# Nanobody substitutions against a RelE/ParE family toxin

A cysteine stands out among the leucines, alanines and prolines that make up much of this site, a surface of helices and an adjoining strand. The target is a type II toxin-antitoxin system RelE/ParE family toxin from Micrococcaceae, possibly a single domain of it, and the binder is a nanobody. All structures and binding effects described here are computed predictions, not measurements.

Target sequence: MSGYTPLLTEAALRALAGLSPRTAGPLLAFVCGSLAGDPRHRSHQLRGELADCRSARRGDYRVLIVLDEESRTMSVADISPRTTVYRTSQRCG

Starting nanobody: DVQLVESGGGSVQAGGSLRLSCAASGRTSSAFLMAWFRQAPGKEREFVVAIFWRSGSTSYADSVKGRFTISVDNAKDTVYLQMNSLKPEDTAVYYCAALAPGGSDDLYGFYWGLGTQVTVSS

The two are predicted to dock like this:
Amino acid sequence: MSGYTPLLTEAALRALAGLSPRTAGPLLAFVCGSLAGDPRHRSHQLRGELADCRSARRGDYRVLIVLDEESRTMSVADISPRTTVYRTSQRCG
Amino acid sequence: DVQLVESGGGSVQAGGSLRLSCAASGRTSSAFLMAWFRQAPGKEREFVVAIFWRSGSTSYADSVKGRFTISVDNAKDTVYLQMNSLKPEDTAVYYCAALAPGGSDDLYGFYWGLGTQVTVSS
């Protein structure tokens, strides 16, 4: 079995719940499907204080993830509009 | 944990209808959403529809919008997928999924059923 098991944080769930259903469905499909299936090719590592995170783009949205290679899990830490500016004090999960 | 059991699959001619059921058990009241996915041989798993538990809102894949309808019977903890105007392209194993708490943390995970086969012949 290739790929990673997707998990969502409470913050990511709240973000998903705040989106219109038309937006949320495709993002969920992306998270559960192609992103979880090959997250290293479909995301890039962030810099600086967010270096524990990887970022993936789907349309106008950005999905922040953290990979755990030992458990083969992909934790979704945030879902936000692509234009969101991350605070320097934020940390991925 | 949440356990999911699909039923209602089968063979039908194009243009026909089927109704899938997904019986949920365990900690079903804490689910964030329920969804149907499908996977045809040699293809990646594809999103079909989701229903968000608190709002009742639904989101359909474009390929099924207008033909498929998701519904819930809260008394039976059962989710249904009414599939009308079926096409050969709808042939797949259909999986019920729940996004629900994984136990001790603020983390939510997906719980999957074993799937039910739908075959649509032309």

Residues are numbered sequentially along each chain, not by an antibody scheme. Each design is built on and compared with the incumbent, the most favorable design up to that point.

In the starting model, the nanobody's CDR3 runs along the target's strand and the following turn, from Pro6 to Glu10. CDR1 meets the target's helical residues Leu13, Leu16, Ala17 and Leu28, while CDR2 lies over Pro21 and Ala24. Framework residues Phe37 and Phe47 cover the target's Cys32, Gly25 and Ala29.

## CDR3 and the strand

The first design changes serine 57 to asparagine, serine 104 to arginine and aspartate 105 to valine. Together, these substitutions are predicted to stabilize the complex. In CDR2, Asn57 only grazes the target's Pro21, against which the serine rested. In CDR3, Arg104 comes within reach of the target's Leu7, Asp68, Ser71 and Thr73, whereas position 105 makes no lasting contact before or after. The binder's Ser59 gains a hydrogen bond to the backbone of target Gly25, and its Asp106 loses a backbone bond to Glu10. A more positive loop near the target's Asp68 may help, but no substitution can be credited alone. This design becomes the incumbent.

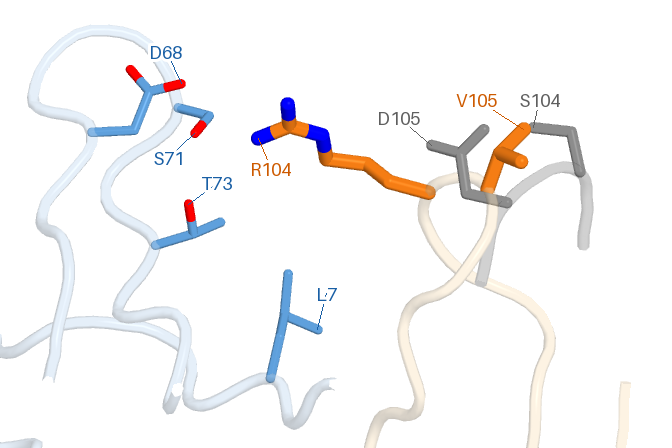
Serine 104 to arginine and aspartate 105 to valine near target Leu7, Asp68, Ser71 and Thr73, with the old binder laid onto the new pose; old side chains are gray, new ones orange and target residues blue. Dashes in these pictures mark polar contacts in a single prediction; a bond that most other predictions lack is treated as absent in the text.

Changing phenylalanine 110 to valine is predicted to destabilize the complex. The CDR3 ring lies against the target's Pro6 and Cys32, bridging strand and helix. Valine is also hydrophobic but probably too short to span that gap. The variant has no reliable modelled placement, and the phenylalanine stays.

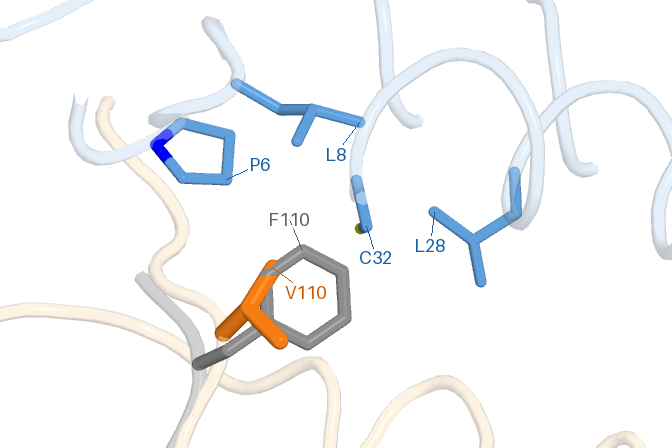
Phenylalanine 110 to valine, with target Pro6, Leu8, Leu28 and Cys32.

A design combining aspartate 106 to threonine with tyrosine 108 to isoleucine is predicted to destabilize the complex severely. In the incumbent, Asp106 only brushes the target's Leu8, Thr9 and Glu10. Tyr108 is more deeply involved, with a backbone-to-backbone hydrogen bond to Leu8 and its ring against Glu10 and Leu13. Loss of the ring is the likelier cause, although the paired substitutions and an uncertain pose leave this open. Neither is kept.

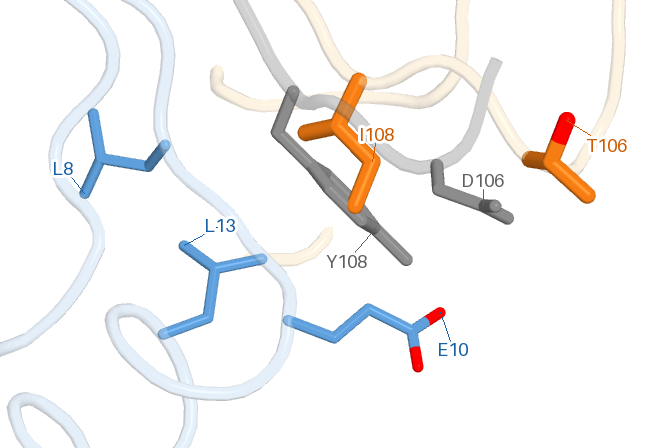
Tyrosine 108 to isoleucine and aspartate 106 to threonine, laid onto the earlier design's pose beside target Leu8, Glu10 and Leu13.

Predicted destabilization also follows when phenylalanine 110 is changed to methionine. Methionine has more reach than valine, yet it too leaves the binder's position unresolved. Taken together, the two variants suggest that the space between the target's Pro6 and Cys32 suits a broad, rigid ring better than an aliphatic chain. The incumbent stands.

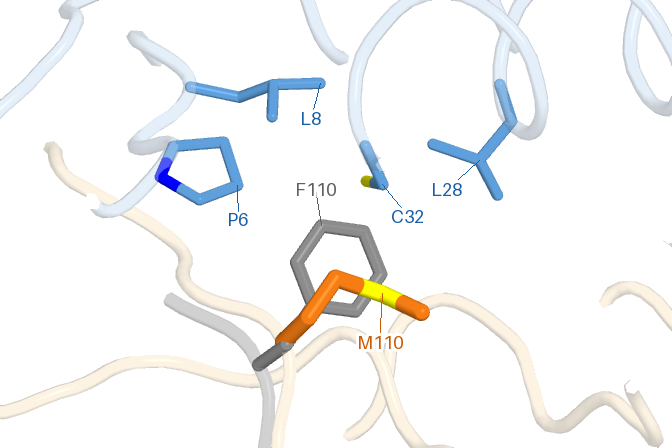
Phenylalanine 110 to methionine, with target Pro6, Leu8, Leu28 and Cys32.

## CDR1 and CDR2 against the helices

The substitution of leucine 33 to isoleucine, in CDR1, is predicted to destabilize the complex. Both isomers rest against the target's Leu28. Elsewhere, binder Leu99 loses contact with target Leu13, binder Glu44 gains a salt bridge to Arg42, and the backbone bond between Asp106 and the target's Glu10 returns. The altered shape may disturb nearby hydrophobic packing, but these mixed changes do not clearly explain the result. Leucine is retained.

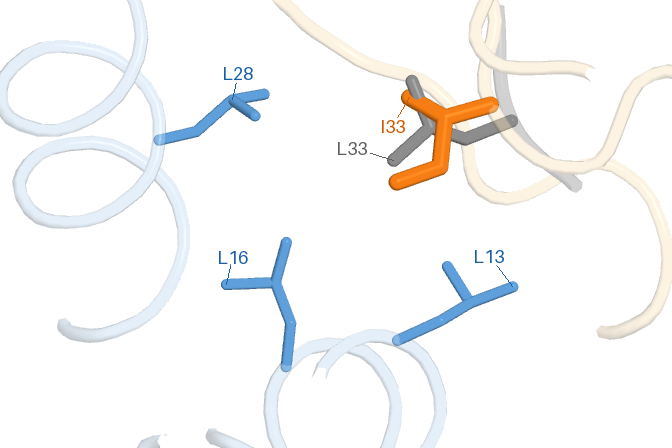
Leucine 33 to isoleucine, with target Leu13, Leu16 and Leu28.

With asparagine 57 changed to phenylalanine, the complex is predicted to be destabilized. The asparagine makes only glancing contact with the target's Pro21. Aromatic rings often stack well on proline, but this variant yields no trustworthy pose. Since serine and asparagine are both accommodated, the position may favor a small polar side chain. Asn57 remains.

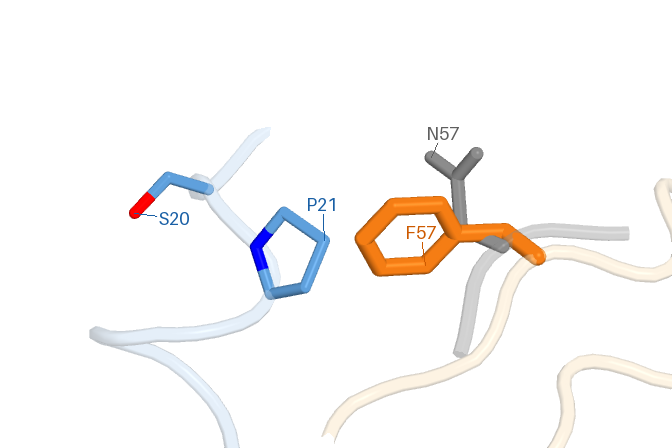
Asparagine 57 to phenylalanine, laid onto the earlier design's pose beside target Ser20 and Pro21.

## The strand edge and the adjoining helix

Changing tyrosine 108 to glutamate is predicted to cause a large destabilization. No dependable pose emerges, but the tyrosine's surroundings suggest why. Glutamate would bring a negative charge next to the target's Glu10 and leave Leu13 without its aromatic cover. The substitution is dropped.

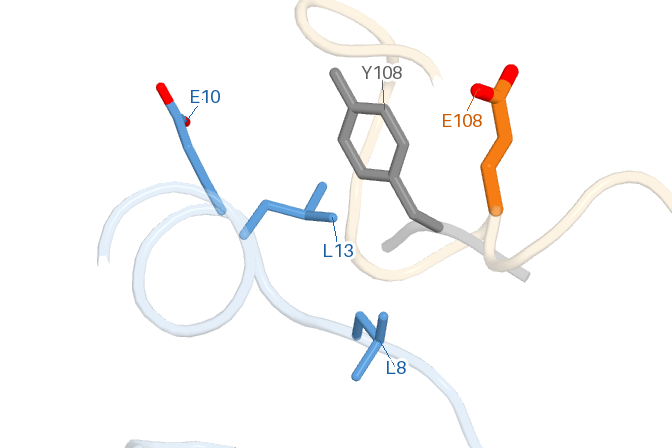
Tyrosine 108 to glutamate, with target Leu8, Glu10 and Leu13.

Tyrosine 108 to aspartate likewise carries a prediction of strong destabilization. The shorter acid has the same charge and offers even less nonpolar surface to the target's Leu13. Its placement is also uncertain, and it is not adopted.

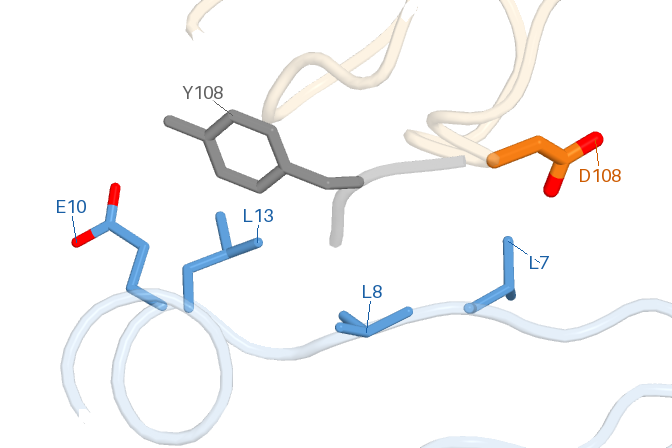
Tyrosine 108 to aspartate, laid onto the earlier design's pose beside target Leu7, Leu8, Glu10 and Leu13.

The next design, tyrosine 108 to methionine, is predicted to destabilize the complex sharply. Methionine is neutral and hydrophobic, yet the binder again cannot be placed with confidence, so charge repulsion alone cannot account for this series. All these side chains leave the backbone groups available to bond with the target's Leu8. The common loss is the flat ring, which may cover Leu13 and hold the backbone in register. Tyr108 stays.

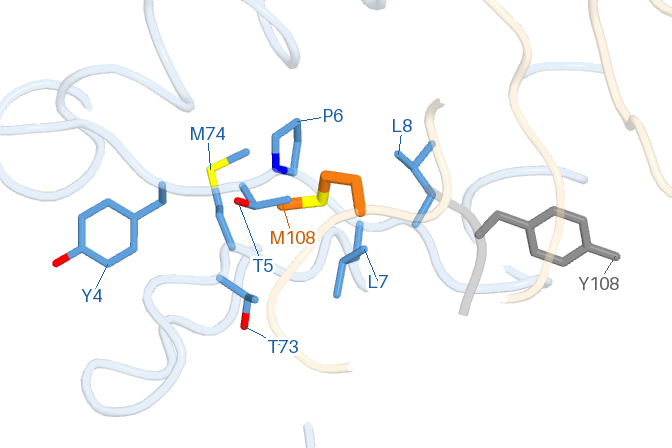
Tyrosine 108 to methionine, laid onto the earlier design's pose near target residues including Pro6, Leu7, Leu8 and Met74.

Phenylalanine 32 to leucine, aspartate 106 to glutamate and tyrosine 108 to phenylalanine are jointly predicted to destabilize the complex. The original Phe32, in CDR1, contacts the target's Leu13 and Ala17, while Asp106 and Tyr108 lie near Glu10. The penalty is smaller than in the designs lacking a ring at 108, consistent with a preference for aromatics there. With an unresolved pose, it cannot be assigned to the missing hydroxyl, the longer acid or the leucine. None is carried forward.

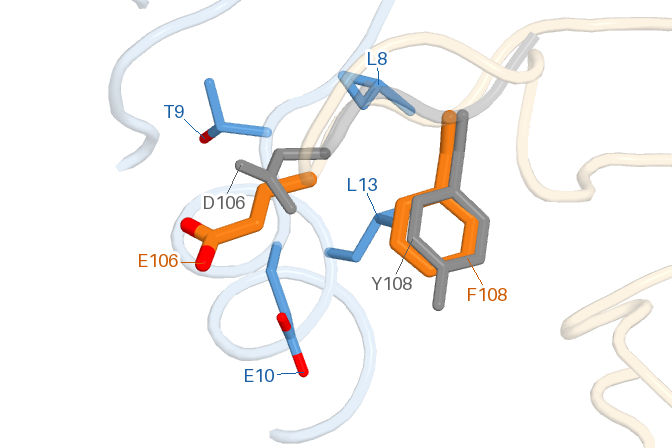
Tyrosine 108 to phenylalanine and aspartate 106 to glutamate, with target Leu8, Thr9, Glu10 and Leu13.

## Around the target's Leu13 and Leu7

Changing phenylalanine 32 to alanine is predicted to stabilize the complex. Alanine keeps the contact with the target's Leu13 and gives up Ala17. Binder Asn57 settles against target Pro21, and Asp106 regains its backbone bond to Glu10. Meanwhile, Ser59 loses its packing against Pro21, and Leu99 draws away from the target's Leu8 and Leu13. The bulky ring is evidently dispensable in the model, and its removal may let the loops seat more comfortably. This design takes over as the incumbent.

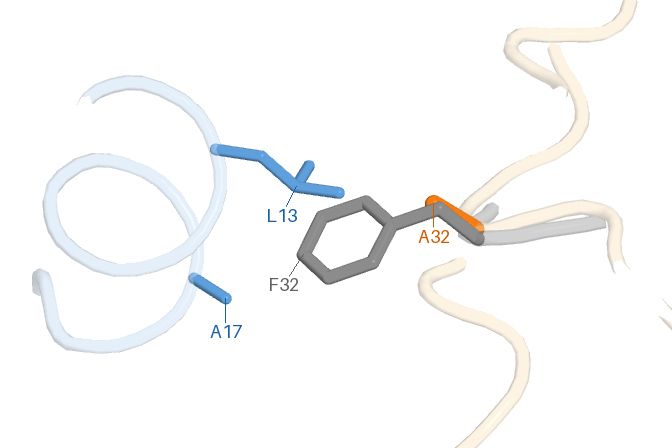
Phenylalanine 32 to alanine, with target Leu13 and Ala17.

Further stabilization is predicted for glycine 103 to arginine combined with tyrosine 108 to tryptophan. Position 103 has no persistent target contact as either residue. Trp108 preserves the backbone bond to the target's Leu8 and the packing against Glu10 and Leu13, and it adds a hydrogen bond to Glu10. The binder's Ser59 also recovers its packing against Pro21. An indole provides both a broad nonpolar face and an NH donor, which suits a leucine beside a glutamate. Tryptophan is therefore the likelier contributor, though it is not tested alone. Both substitutions enter the incumbent.

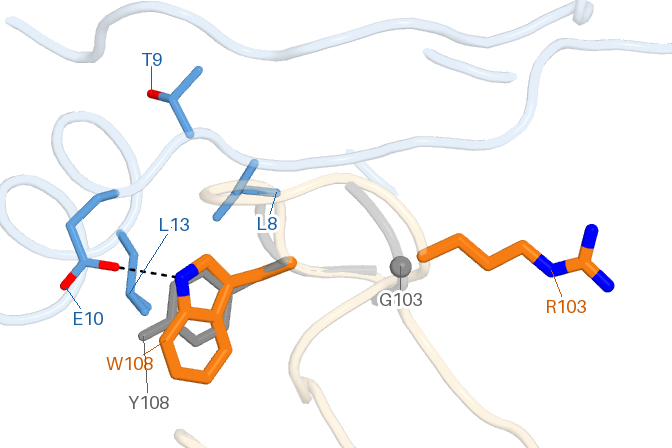
Tyrosine 108 to tryptophan and glycine 103 to arginine, with target Leu8, Thr9, Glu10 and Leu13.

On its own, glycine 102 to asparagine is predicted to stabilize the complex. The glycine makes no regular contact, and the asparagine only skims the target's Leu7. More notably, the binder's Leu107 now lies against Leu7 and Leu8. Replacing a flexible glycine may favor a CDR3 shape that presents this leucine to the strand. Asn102 is carried forward.

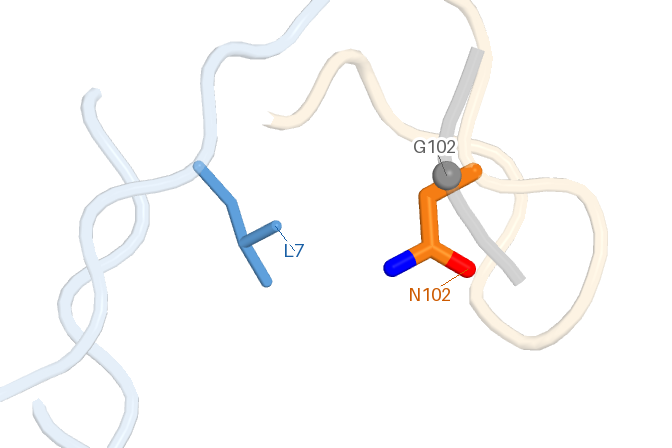
Glycine 102 to asparagine, with target Leu7.

## The helical face

Pairing phenylalanine 52 to tyrosine with threonine 58 to alanine is predicted to destabilize the complex. Phe52, in CDR2, covers the target's Leu16, Ala17 and Ala24, whereas tyrosine retains only Ala17. Binder Leu33 also loses target Leu28, and position 58 stays at the fringe of Pro21. The binder's Asp62 gains a salt bridge to the target's Arg22, but its Lys65 comes close to the same positive charge. A hydroxyl may fit poorly on this nonpolar patch, although the alanine could contribute too. The incumbent is unchanged.

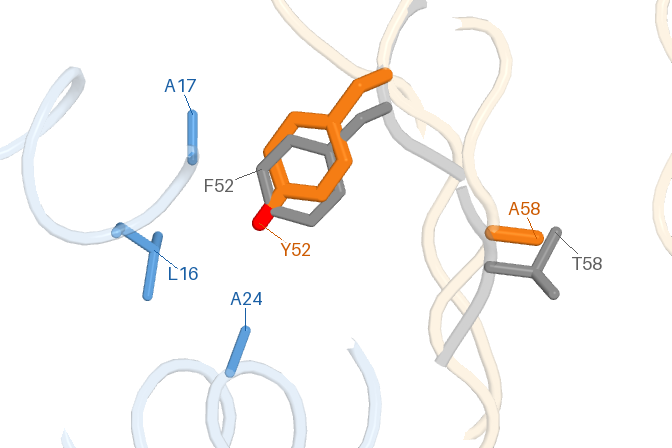
Phenylalanine 52 to tyrosine and threonine 58 to alanine, with target Leu16, Ala17 and Ala24.

When phenylalanine 52 is changed to glycine and serine 59 to glycine, the prediction is again destabilization. Gly52 makes none of the ring's contacts. Gly59 lacks the serine's hydrogen bonds to the backbone of the target's Pro21 and Gly25, and binder Phe110 loses Pro6. New contacts appear from binder Phe37 to Ala29, Asn102 to Leu7 and Asp62 to Arg22, but they apparently fail to compensate. Either glycine could be responsible, and both are discarded.

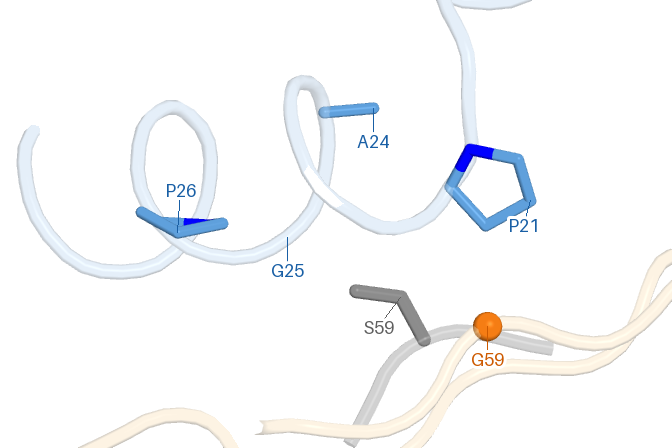
Serine 59 to glycine, with target Pro21, Ala24, Gly25 and Pro26.

Leucine 33 to valine, together with threonine 58 to isoleucine, is predicted to stabilize the complex. Val33 touches the target's Leu13 and Leu28 only lightly, and Ile58, like the threonine, just reaches Pro21. The gains lie elsewhere: binder Phe37 meets target Ala29, and Arg54 forms a salt bridge with Glu10. Valine and isoleucine are both beta-branched, so branching alone seems unlikely to explain the earlier penalty at 33. Valine's smaller size may allow a closer fit, but its effect cannot be separated from that of Ile58. Both substitutions are kept.

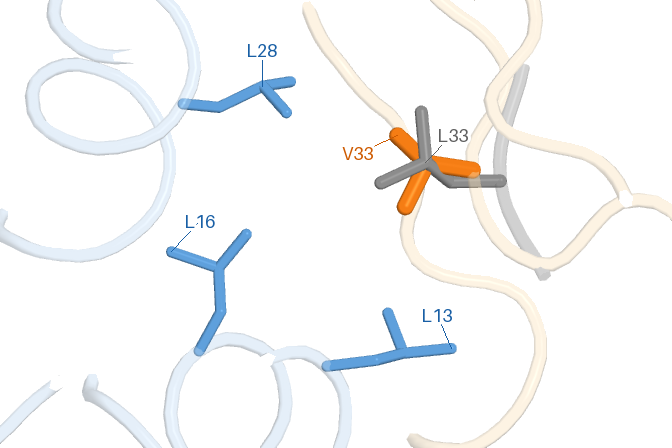
Leucine 33 to valine, with target Leu13, Leu16 and Leu28.

## The resulting complex

This last design is the best overall. It is predicted to form a much more stable complex than the starting nanobody, and its interface is modelled with confidence. It carries Ala32, Val33, Asn57, Ile58, Asn102, Arg103, Arg104, Val105 and Trp108.

Final nanobody: DVQLVESGGGSVQAGGSLRLSCAASGRTSSAAVMAWFRQAPGKEREFVVAIFWRSGNISYADSVKGRFTISVDNAKDTVYLQMNSLKPEDTAVYYCAALAPNRRVDLWGFYWGLGTQVTVSS

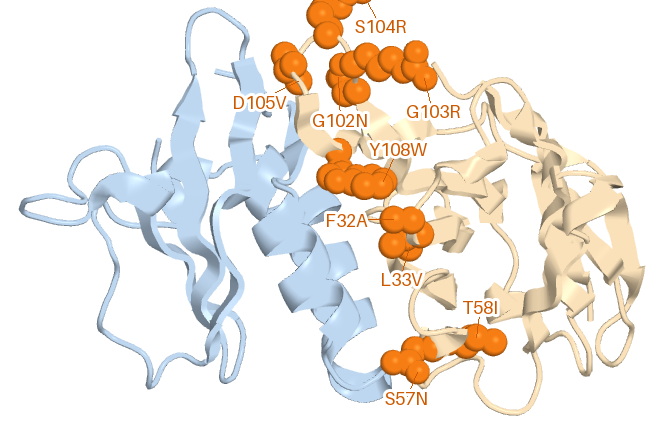
The whole final complex, with the target pale blue, the binder pale orange and side chains that differ from the start as orange spheres.

## What the target wants from a binder

The predictions favor aromatic side chains at the binder's main contact points. Position 108 needs a ring over the target's Leu13 and a backbone paired with Leu8, and the most favorable designs use tryptophan, which also bonds to Glu10. Phe110 fills the hydrophobic space formed by the target's Pro6, Leu8, Leu28, Val31 and Cys32, and Phe52 covers Leu16, Ala17 and Ala24.

In support, the binder's Val105 and Leu107 lie along the target's Leu7, Ser59 bonds to the backbone of Pro21 and Gly25, and Arg54 pairs with Glu10. Framework residues Phe37, Phe47 and Trp112, which are never varied, cover the helix from Gly25 to Cys32. The models also favor alanine at binder position 32, asparagine at 102, and valine at 33 when paired with Ile58.

They disfavor acidic or aliphatic residues at 108, valine or methionine at 110, isoleucine at 33 and phenylalanine at 57. Designs that replace Phe52 or Ser59 also fare worse, though only combinations are tested. An added peripheral salt bridge does not appear to make up for lost hydrophobic fit.